Redesigning a minibinder for a Marinobacter winged helix-turn-helix protein

The target was a winged helix-turn-helix domain-containing protein from Marinobacter, or possibly one domain of it.

Target sequence: MSSTQIVLTAGKTQCQLIVEHVTATGGITSWEAINHYGITRLAARIHDLNNTGRAMKAEDIGDGYVRYVPDHKARADYYRVSINNLMYLGSPSEIAQKLPRLTEKFVQNLRLTITKPAQLSLV

Starting minibinder: MSVVDEILSILKSLGKYSPLTVLITTIALIEILYAEMKKEYKEVKKESKGGSKEAKEIAKELKGELIEIKEYSDNLKIQTRKYIKSQ

Predicted structure:
């Protein structure tokens, strides 16, 4: 099980595997990390992600069990800082090259922080 | 499909244009986004006055978003004026 999964993912970092898994499924647990990827220190890998545009947060799923999901507020904050740094330090050429992508990421994540009426889908 | 999705799509395609074009177009897109989000905020704020706790929390989050978008737009206008003066 774990050995086969490790071979299929050779050449990718553990953080890359976590991000890909979360993108495909919505979240990752320690059990999934171990059994699918051989990742034994998930929380440490999440810590490595958390000062980047790929931050994740713990979601309590009962009985002290934790699932890591995207932290859209933290990601929006990361891109806001990146945009502010670009605007303060960047030349007009650098701003034009980088601003559209950073703006896209900021807006995407900012909008996803809203807990707006998904509850209308009948919890 | 939404106005926000259309804005995000346009932003993805801007990287091949001149600096001035990118700056001005991004400002225009952000102002359209601000107007759209402000309409959404007003709708949710009406629901919050009806006593919904969920609507009150959503309205607070949308207000925070509006502040952040406005600050971004204002800063981008400053950078655009700098760029124009440097020409």
């Amino acid at each position: 099980m774990s050995s086969t999964q490790i071979v299929l993912t050779a050449g990718k970092t553990q953080c890359q595997l976590i991000v890909e898994h979360v993108t495909a499924t919505g979240g990752i647990t320690s059990w999934e990390a171990i059994n699918h990827y051989g990742i034994t220190r998930l929380a440490a890998r999440i810590h490595d992600l958390n000062n980047t545009g790929r931050a994740m947060k713990a979601e309590d799923i009962g009985d002290g069990y934790v699932r890591y999901v995207p932290d859209h507020k933290a990601r929006a904050d990361y891109y806001r800082v990146s945009i502010n740094n670009l605007m303060y330090l960047g030349s007009p050429s650098e701003i034009a090259q980088k601003l559209p992508r950073l703006t896209e990421k900021f807006v995407q994540n900012l909008r996803l922080t809203i807990t707006k009426p998904a509850q209308l889908s009948l919890v | 499909m939404s106005v926000v999705d259309e804005i995000l799509s346009i932003l993805k395609s801007l990287g091949k244009y001149s600096p001035l074009t990118v700056l001005i177009t991004t400002i225009a897109l952000i102002e359209i986004l601000y107007a759209e989000m402000k309409k959404e905020y007003k709708e949710v704020k009406k629901e919050s006055k009806g006593g919904s706790k969920e609507a009150k929390e959503i309205a607070k989050e949308l207000k925070g978003e509006l502040i952040e978008i406005k600050e971004y737009s204002d800063n981008l206008k400053i950078q655009t004026r700098k760029y124009i003066k440097s020409q």

All structures and binding effects described here came from computation rather than measurement.

The first design combined K12R, L23I and I58G, and it ranked lower than the starting binder, which remained the reference. In the binder's first helix, R12 kept the lysine's contact with target E104 and added a salt bridge to it, but also brought its positive charge near target R101. In the second helix, I23 rested against target I95, which the leucine had only grazed. In the third, glycine gave up the contact I58 had made with target K116. Charge repulsion or glycine's poor fit in a helix might have outweighed the gains, but the three substitutions could not be judged separately.

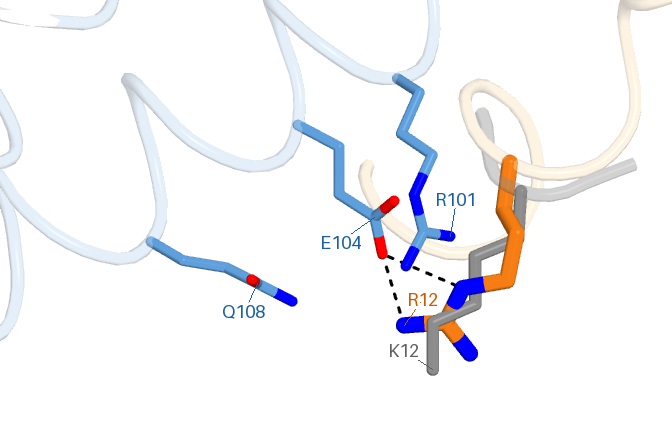
K12R beside target R101, E104 and Q108, with the old side chain in gray, the new one in orange and target residues in blue. The close-ups each come from a single predicted structure, whose polar contacts are dashed; the text counts only contacts that most of the models share.

Y83E was predicted to weaken binding greatly. The tyrosine, near the end of the binder's third helix, had lain against target P92, and with glutamate there the model could not place the binder reliably. Aromatic rings stack well against proline, so a charged carboxylate was probably a poor replacement for that broad surface.

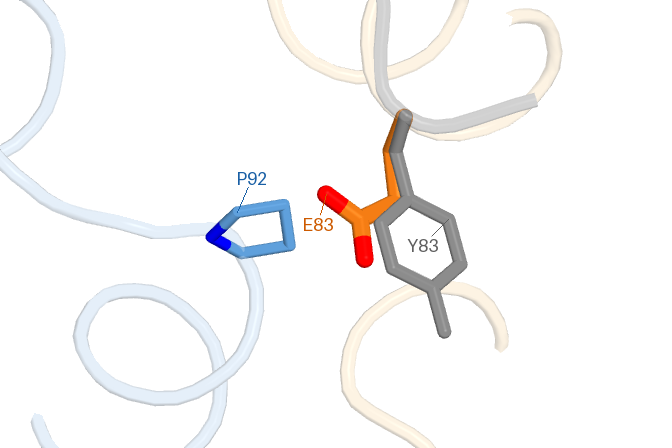
Y83E near target P92, with the variant superimposed on the earlier design's pose.

L76A came out behind in the prediction. Both leucine and alanine at this third-helix position touched target M87. Alanine offers only a methyl group, however, so it probably buried less of the methionine even though the contact survived.

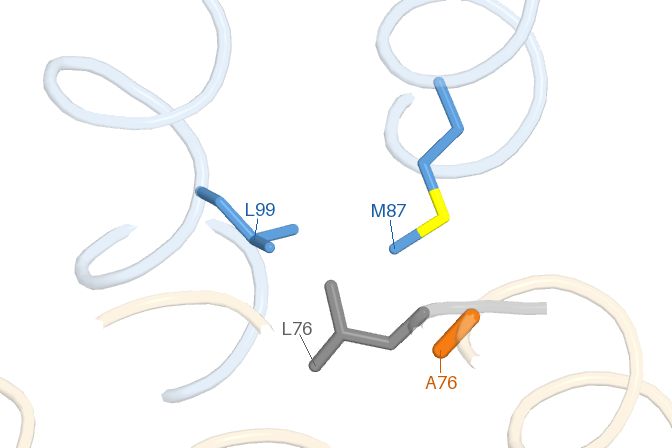
L76A with target M87 and L99.

With Y83F, the binder was less likely to bind, by the model, though the drop was smaller than with glutamate. Phenylalanine met target P92 just as tyrosine had. Together, the two substitutions suggested that the ring mattered and that the hydroxyl added something, although the contacts did not show what.

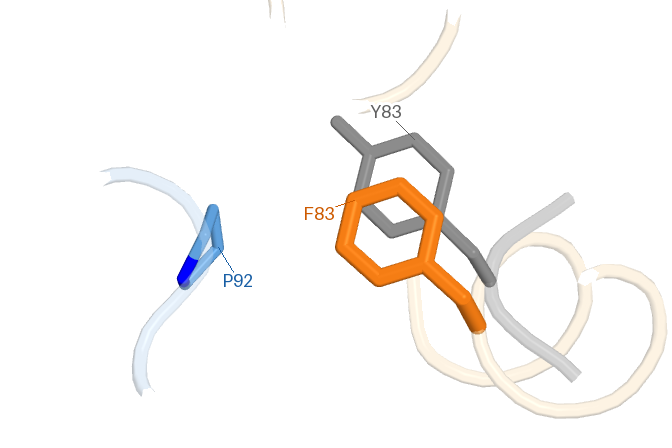
Y83F next to target P92, with the old binder superimposed on the new pose.

E65Q ranked higher and became the reference. In the binder's third helix, glutamate had touched target L110 and I114 and formed a salt bridge with R111. Glutamine lost that bridge, kept both nonpolar contacts, and made hydrogen bonds to target T113 and the backbone of L110. An amide can donate hydrogen bonds as well as accept them, and it costs less to bury than a charge, which may have suited this partly hydrophobic spot.

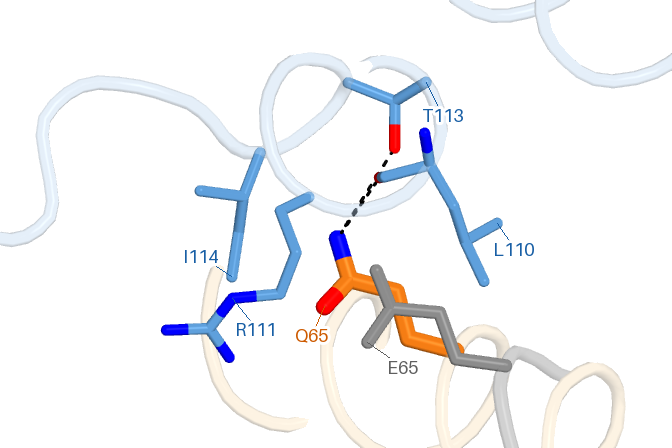
E65Q among target L110, R111, T113 and I114.

A design with E40L, Q65E and N75L fell far behind in the prediction. In the binder's second helix, L40 lost the glutamate's salt bridge with target R111 and only brushed I114. The restored E65 kept a hydrogen bond to target T113 and contact with L110, but lost the backbone bond and its contact with I114. In the third helix, L75 leaned on target N84, which the asparagine had hardly reached.

Elsewhere, binder D5 paired with target R111, while binder M37 lost R111 and binder I58 and E61 lost target I114. Undoing the helpful glutamine plausibly contributed, but no single substitution could be blamed for the whole drop.

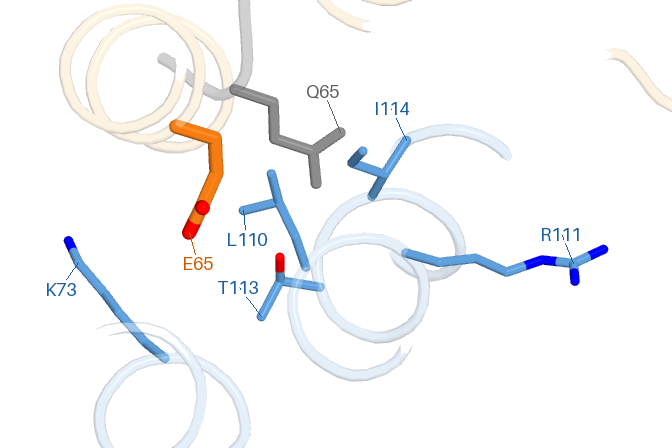
Q65E with target K73, L110, R111, T113 and I114.

Y72F ranked about level with the reference and was not kept. Phenylalanine preserved this third-helix residue's contacts with target I83, T103 and F106 but could not make the hydrogen bond to T103. Binder T26 also gained contact with target L99. Unlike at binder position 83, the hydroxyl seemed dispensable here.

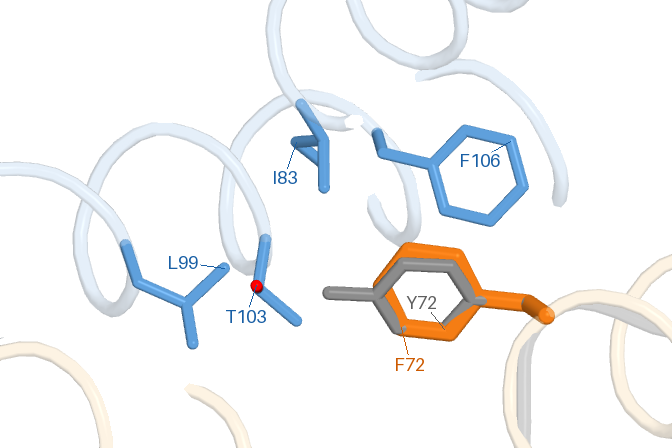
Y72F beside target I83, L99, T103 and F106.

Together, L8F, I58L and Y83D made the binder far less likely to bind, by the model. In the reference, first-helix L8 had touched target E104, V107 and Q108, while I58 met target I114 and Y83 met target P92. The variant had no dependable placement from which to read new contacts. Given the result with Y83E, another acid at that position was a likely cause, though the bulkier F8 or reshaped L58 could also have hurt.

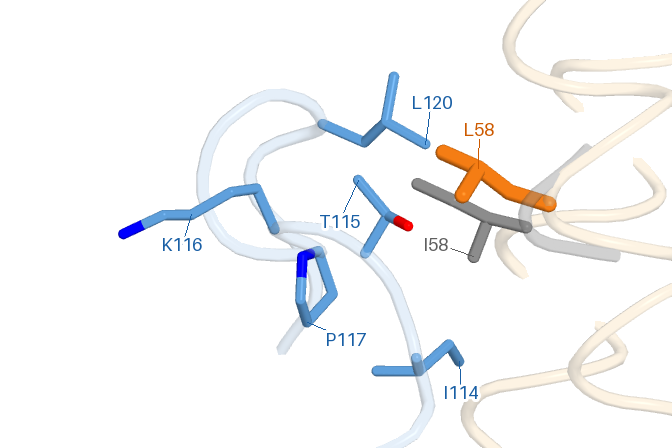
I58L near target I114, T115, K116, P117 and L120, with the variant superimposed on the earlier design's pose.

P19A was predicted to weaken binding. Early in the binder's second helix, proline had contacted target P92 and A96, whereas alanine contacted P92 and I95. Proline fits well at the start of a helix, and its ring offers more nonpolar surface than alanine does. Losing either advantage might explain the result.

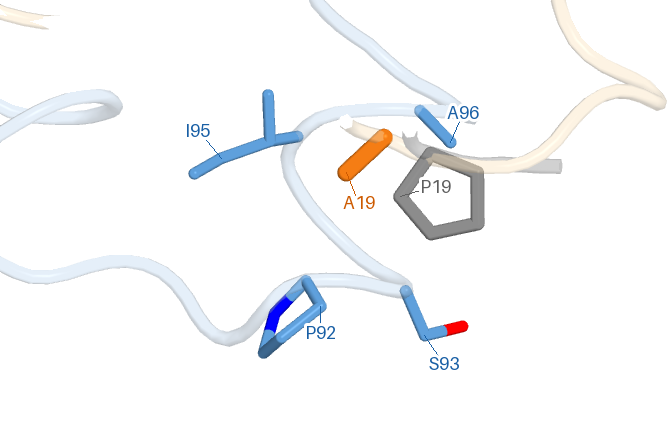
P19A with target P92, S93, I95 and A96.

E43K came out ahead in the prediction and joined E65Q in the reference. Neither side chain at this second-helix position made lasting contact with the target, but the binder settled differently. Binder V4 reached target L112 and T113, and binder D5 reached K116. Meanwhile, binder P19 lost target P92, and binder M37 and E40 lost target R111. The charge reversal may have acted through the binder's own structure or longer-range electrostatics, since no direct contact accounted for the gain.

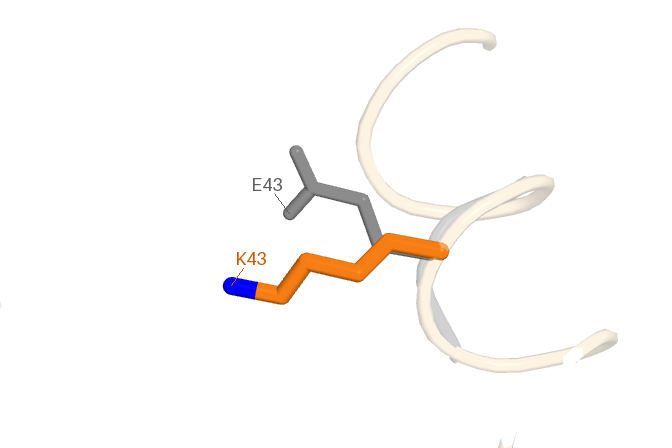
E43K, with the old binder superimposed on the new pose and no target residue close enough to draw.

I24K ranked far lower. This position, also in the second helix, had no persistent contact with the target as either residue. The binder moved again, with its V4 and D5 leaving target L112, T113 and K116 for R111. Those changes did not readily explain so large a loss. One possibility is that the isoleucine helped hold the binder's helices together, a job poorly suited to a charged lysine.

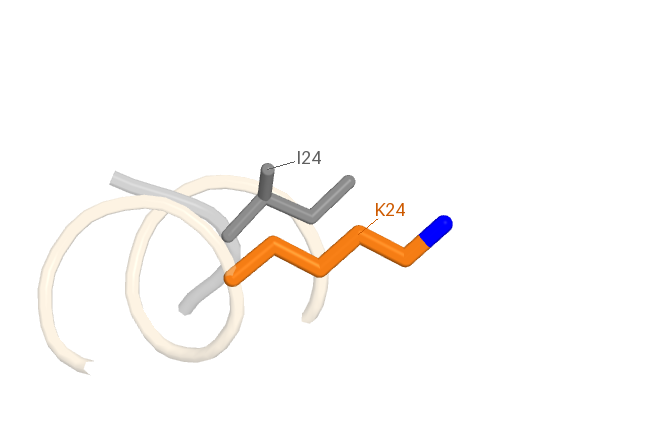
I24K, with no target residue near enough to be shown.

The combination of L23M, E54K and Y72F was predicted to strengthen binding, and all three entered the reference. Binder L23 had only skimmed target I95 and L99, but the longer, more flexible methionine lay against M87 and I95. Third-helix position 54 stayed clear of the target before and after. Binder Y72 had contacted target I83, M87, L99 and T103, with a hydrogen bond to T103, while F72 sat against R80, I83, N84 and F106.

The binder also changed position, and its N-terminal end left target L112, T113 and K116 to gather around R111. Binder S2 made a hydrogen bond to that arginine, V4 rested against it and D5 formed a salt bridge. Better hydrophobic filling by M23 was a plausible contributor, but it was never tested alone, and Y72F had been neutral only in an earlier background.

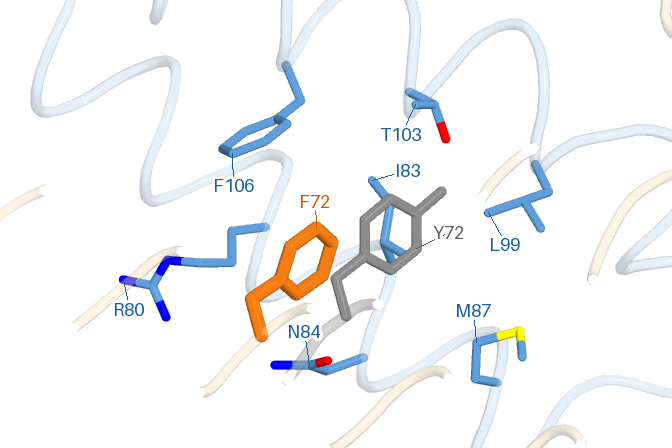
Y72F with target R80, I83, N84, M87, L99, T103 and F106.

M37V left the binder less likely to bind, by the model. The second-helix methionine had reached target L110, whereas valine touched I114 in an altered binding position. Binder I30 and F72 gained target T103 but lost F106 and R80, respectively, and binder S2 lost its hydrogen bond to target R111. Short, branched valine has less reach and is less comfortable in a helix, which may have unsettled the fit.

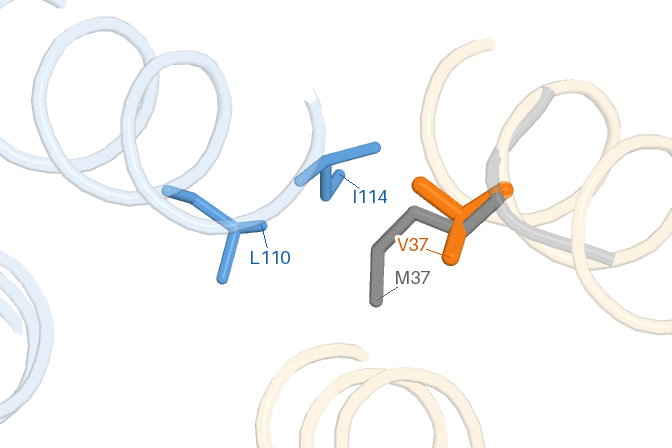
M37V beside target L110 and I114.

G15P made essentially no difference to the ranking and was not carried forward. In the loop between the binder's first two helices, glycine had made only glancing contact with target A96 and P100. Proline sat more fully against P100, but the added contact brought no evident benefit.

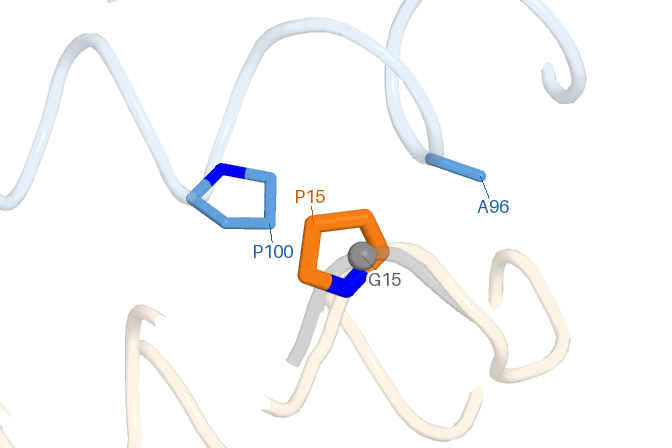
G15P near target A96 and P100.

K12Y, L14D and P19V together came out about even in the prediction, so the reference stood. Binder Y12 kept contact with target E104 and added contact and a hydrogen bond with R101. At the end of the first helix, D14 lost the leucine's hold on target P100. Binder V19 kept target P92 and traded A96 for I95.

Around them, binder L11 exchanged target E104 for P100, T26 hydrogen-bonded to target T103, and L33 reached target V107. Binder L8 lost target Q108, and V22 lost target A96. Gains and losses may have cancelled, so none of the three could be called neutral on its own.

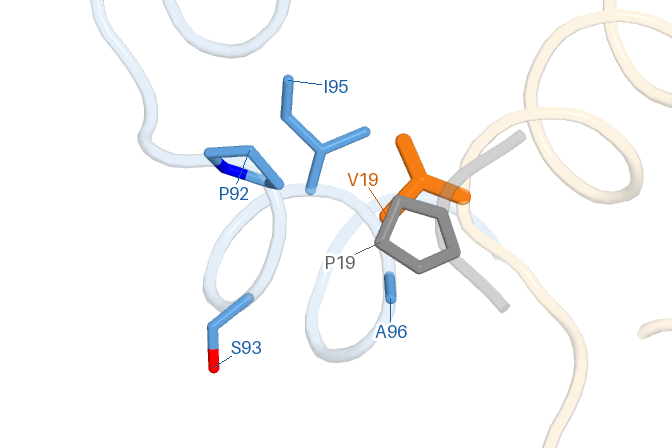
P19V among target P92, S93, I95 and A96.

I58E ranked lower. The isoleucine had rested against target P117, and glutamate found no stable partner. Binder L33 gained target V107, but along the binder's third helix, E68 lost its salt bridge to target K73, and F72 and N75 both lost target N84. Removing a nonpolar contact at one end of this helix may have loosened it farther along.

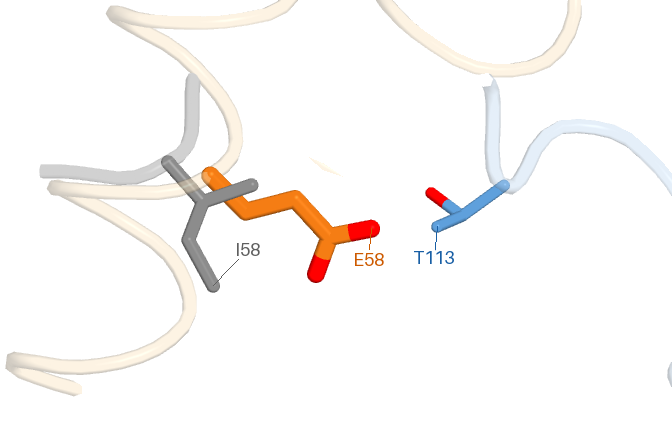
I58E near target T113, with the old binder superimposed on the new pose.

The best design overall carried L23M, E43K, E54K, E65Q and Y72F. It ranked far higher than the starting binder, and its interface was modelled with confidence.

Final minibinder: MSVVDEILSILKSLGKYSPLTVMITTIALIEILYAEMKKEYKKVKKESKGGSKKAKEIAKELKGQLIEIKEFSDNLKIQTRKYIKSQ

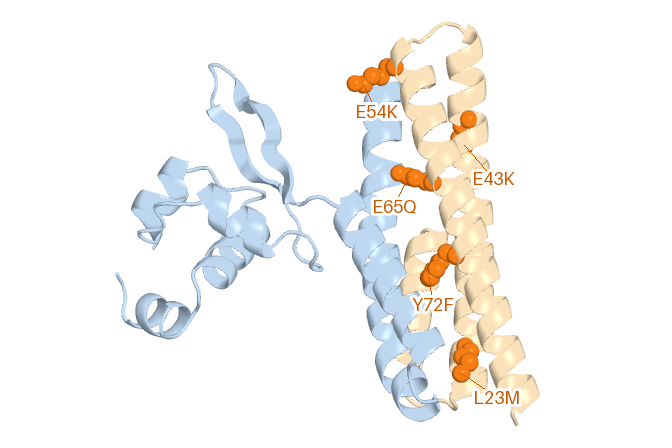
The whole final complex, with the target in pale blue, the binder in pale orange and side chains that differ from the start as orange spheres.

The predictions favored a mostly nonpolar binder surface laid along the target's helices. Single substitutions supported tyrosine at binder position 83 and proline at 19, both against target P92. They also supported leucine at 76 against target M87, methionine at 37 against target L110, and isoleucine at 58 near target P117. Position 72 accepted either tyrosine or phenylalanine beside target I83 and F106. In the final model, binder L8, L11, V22, M23, T26, I30, L62 and I69 filled out the surface, though none was tested alone.

Polar contacts lined the edges, with binder S2 and D5 meeting target R111, binder E68 meeting target K73, and binder N75 meeting target N84. The model preferred glutamine to glutamate at binder position 65, although its hydrogen bonds were not among the final contacts, and lysine to glutamate at 43, away from the target. It disfavored acids at 83 and 58, the smaller side chains tried at 19, 37 and 76, and lysine in place of binder I24, even though that residue made no lasting contact with the target.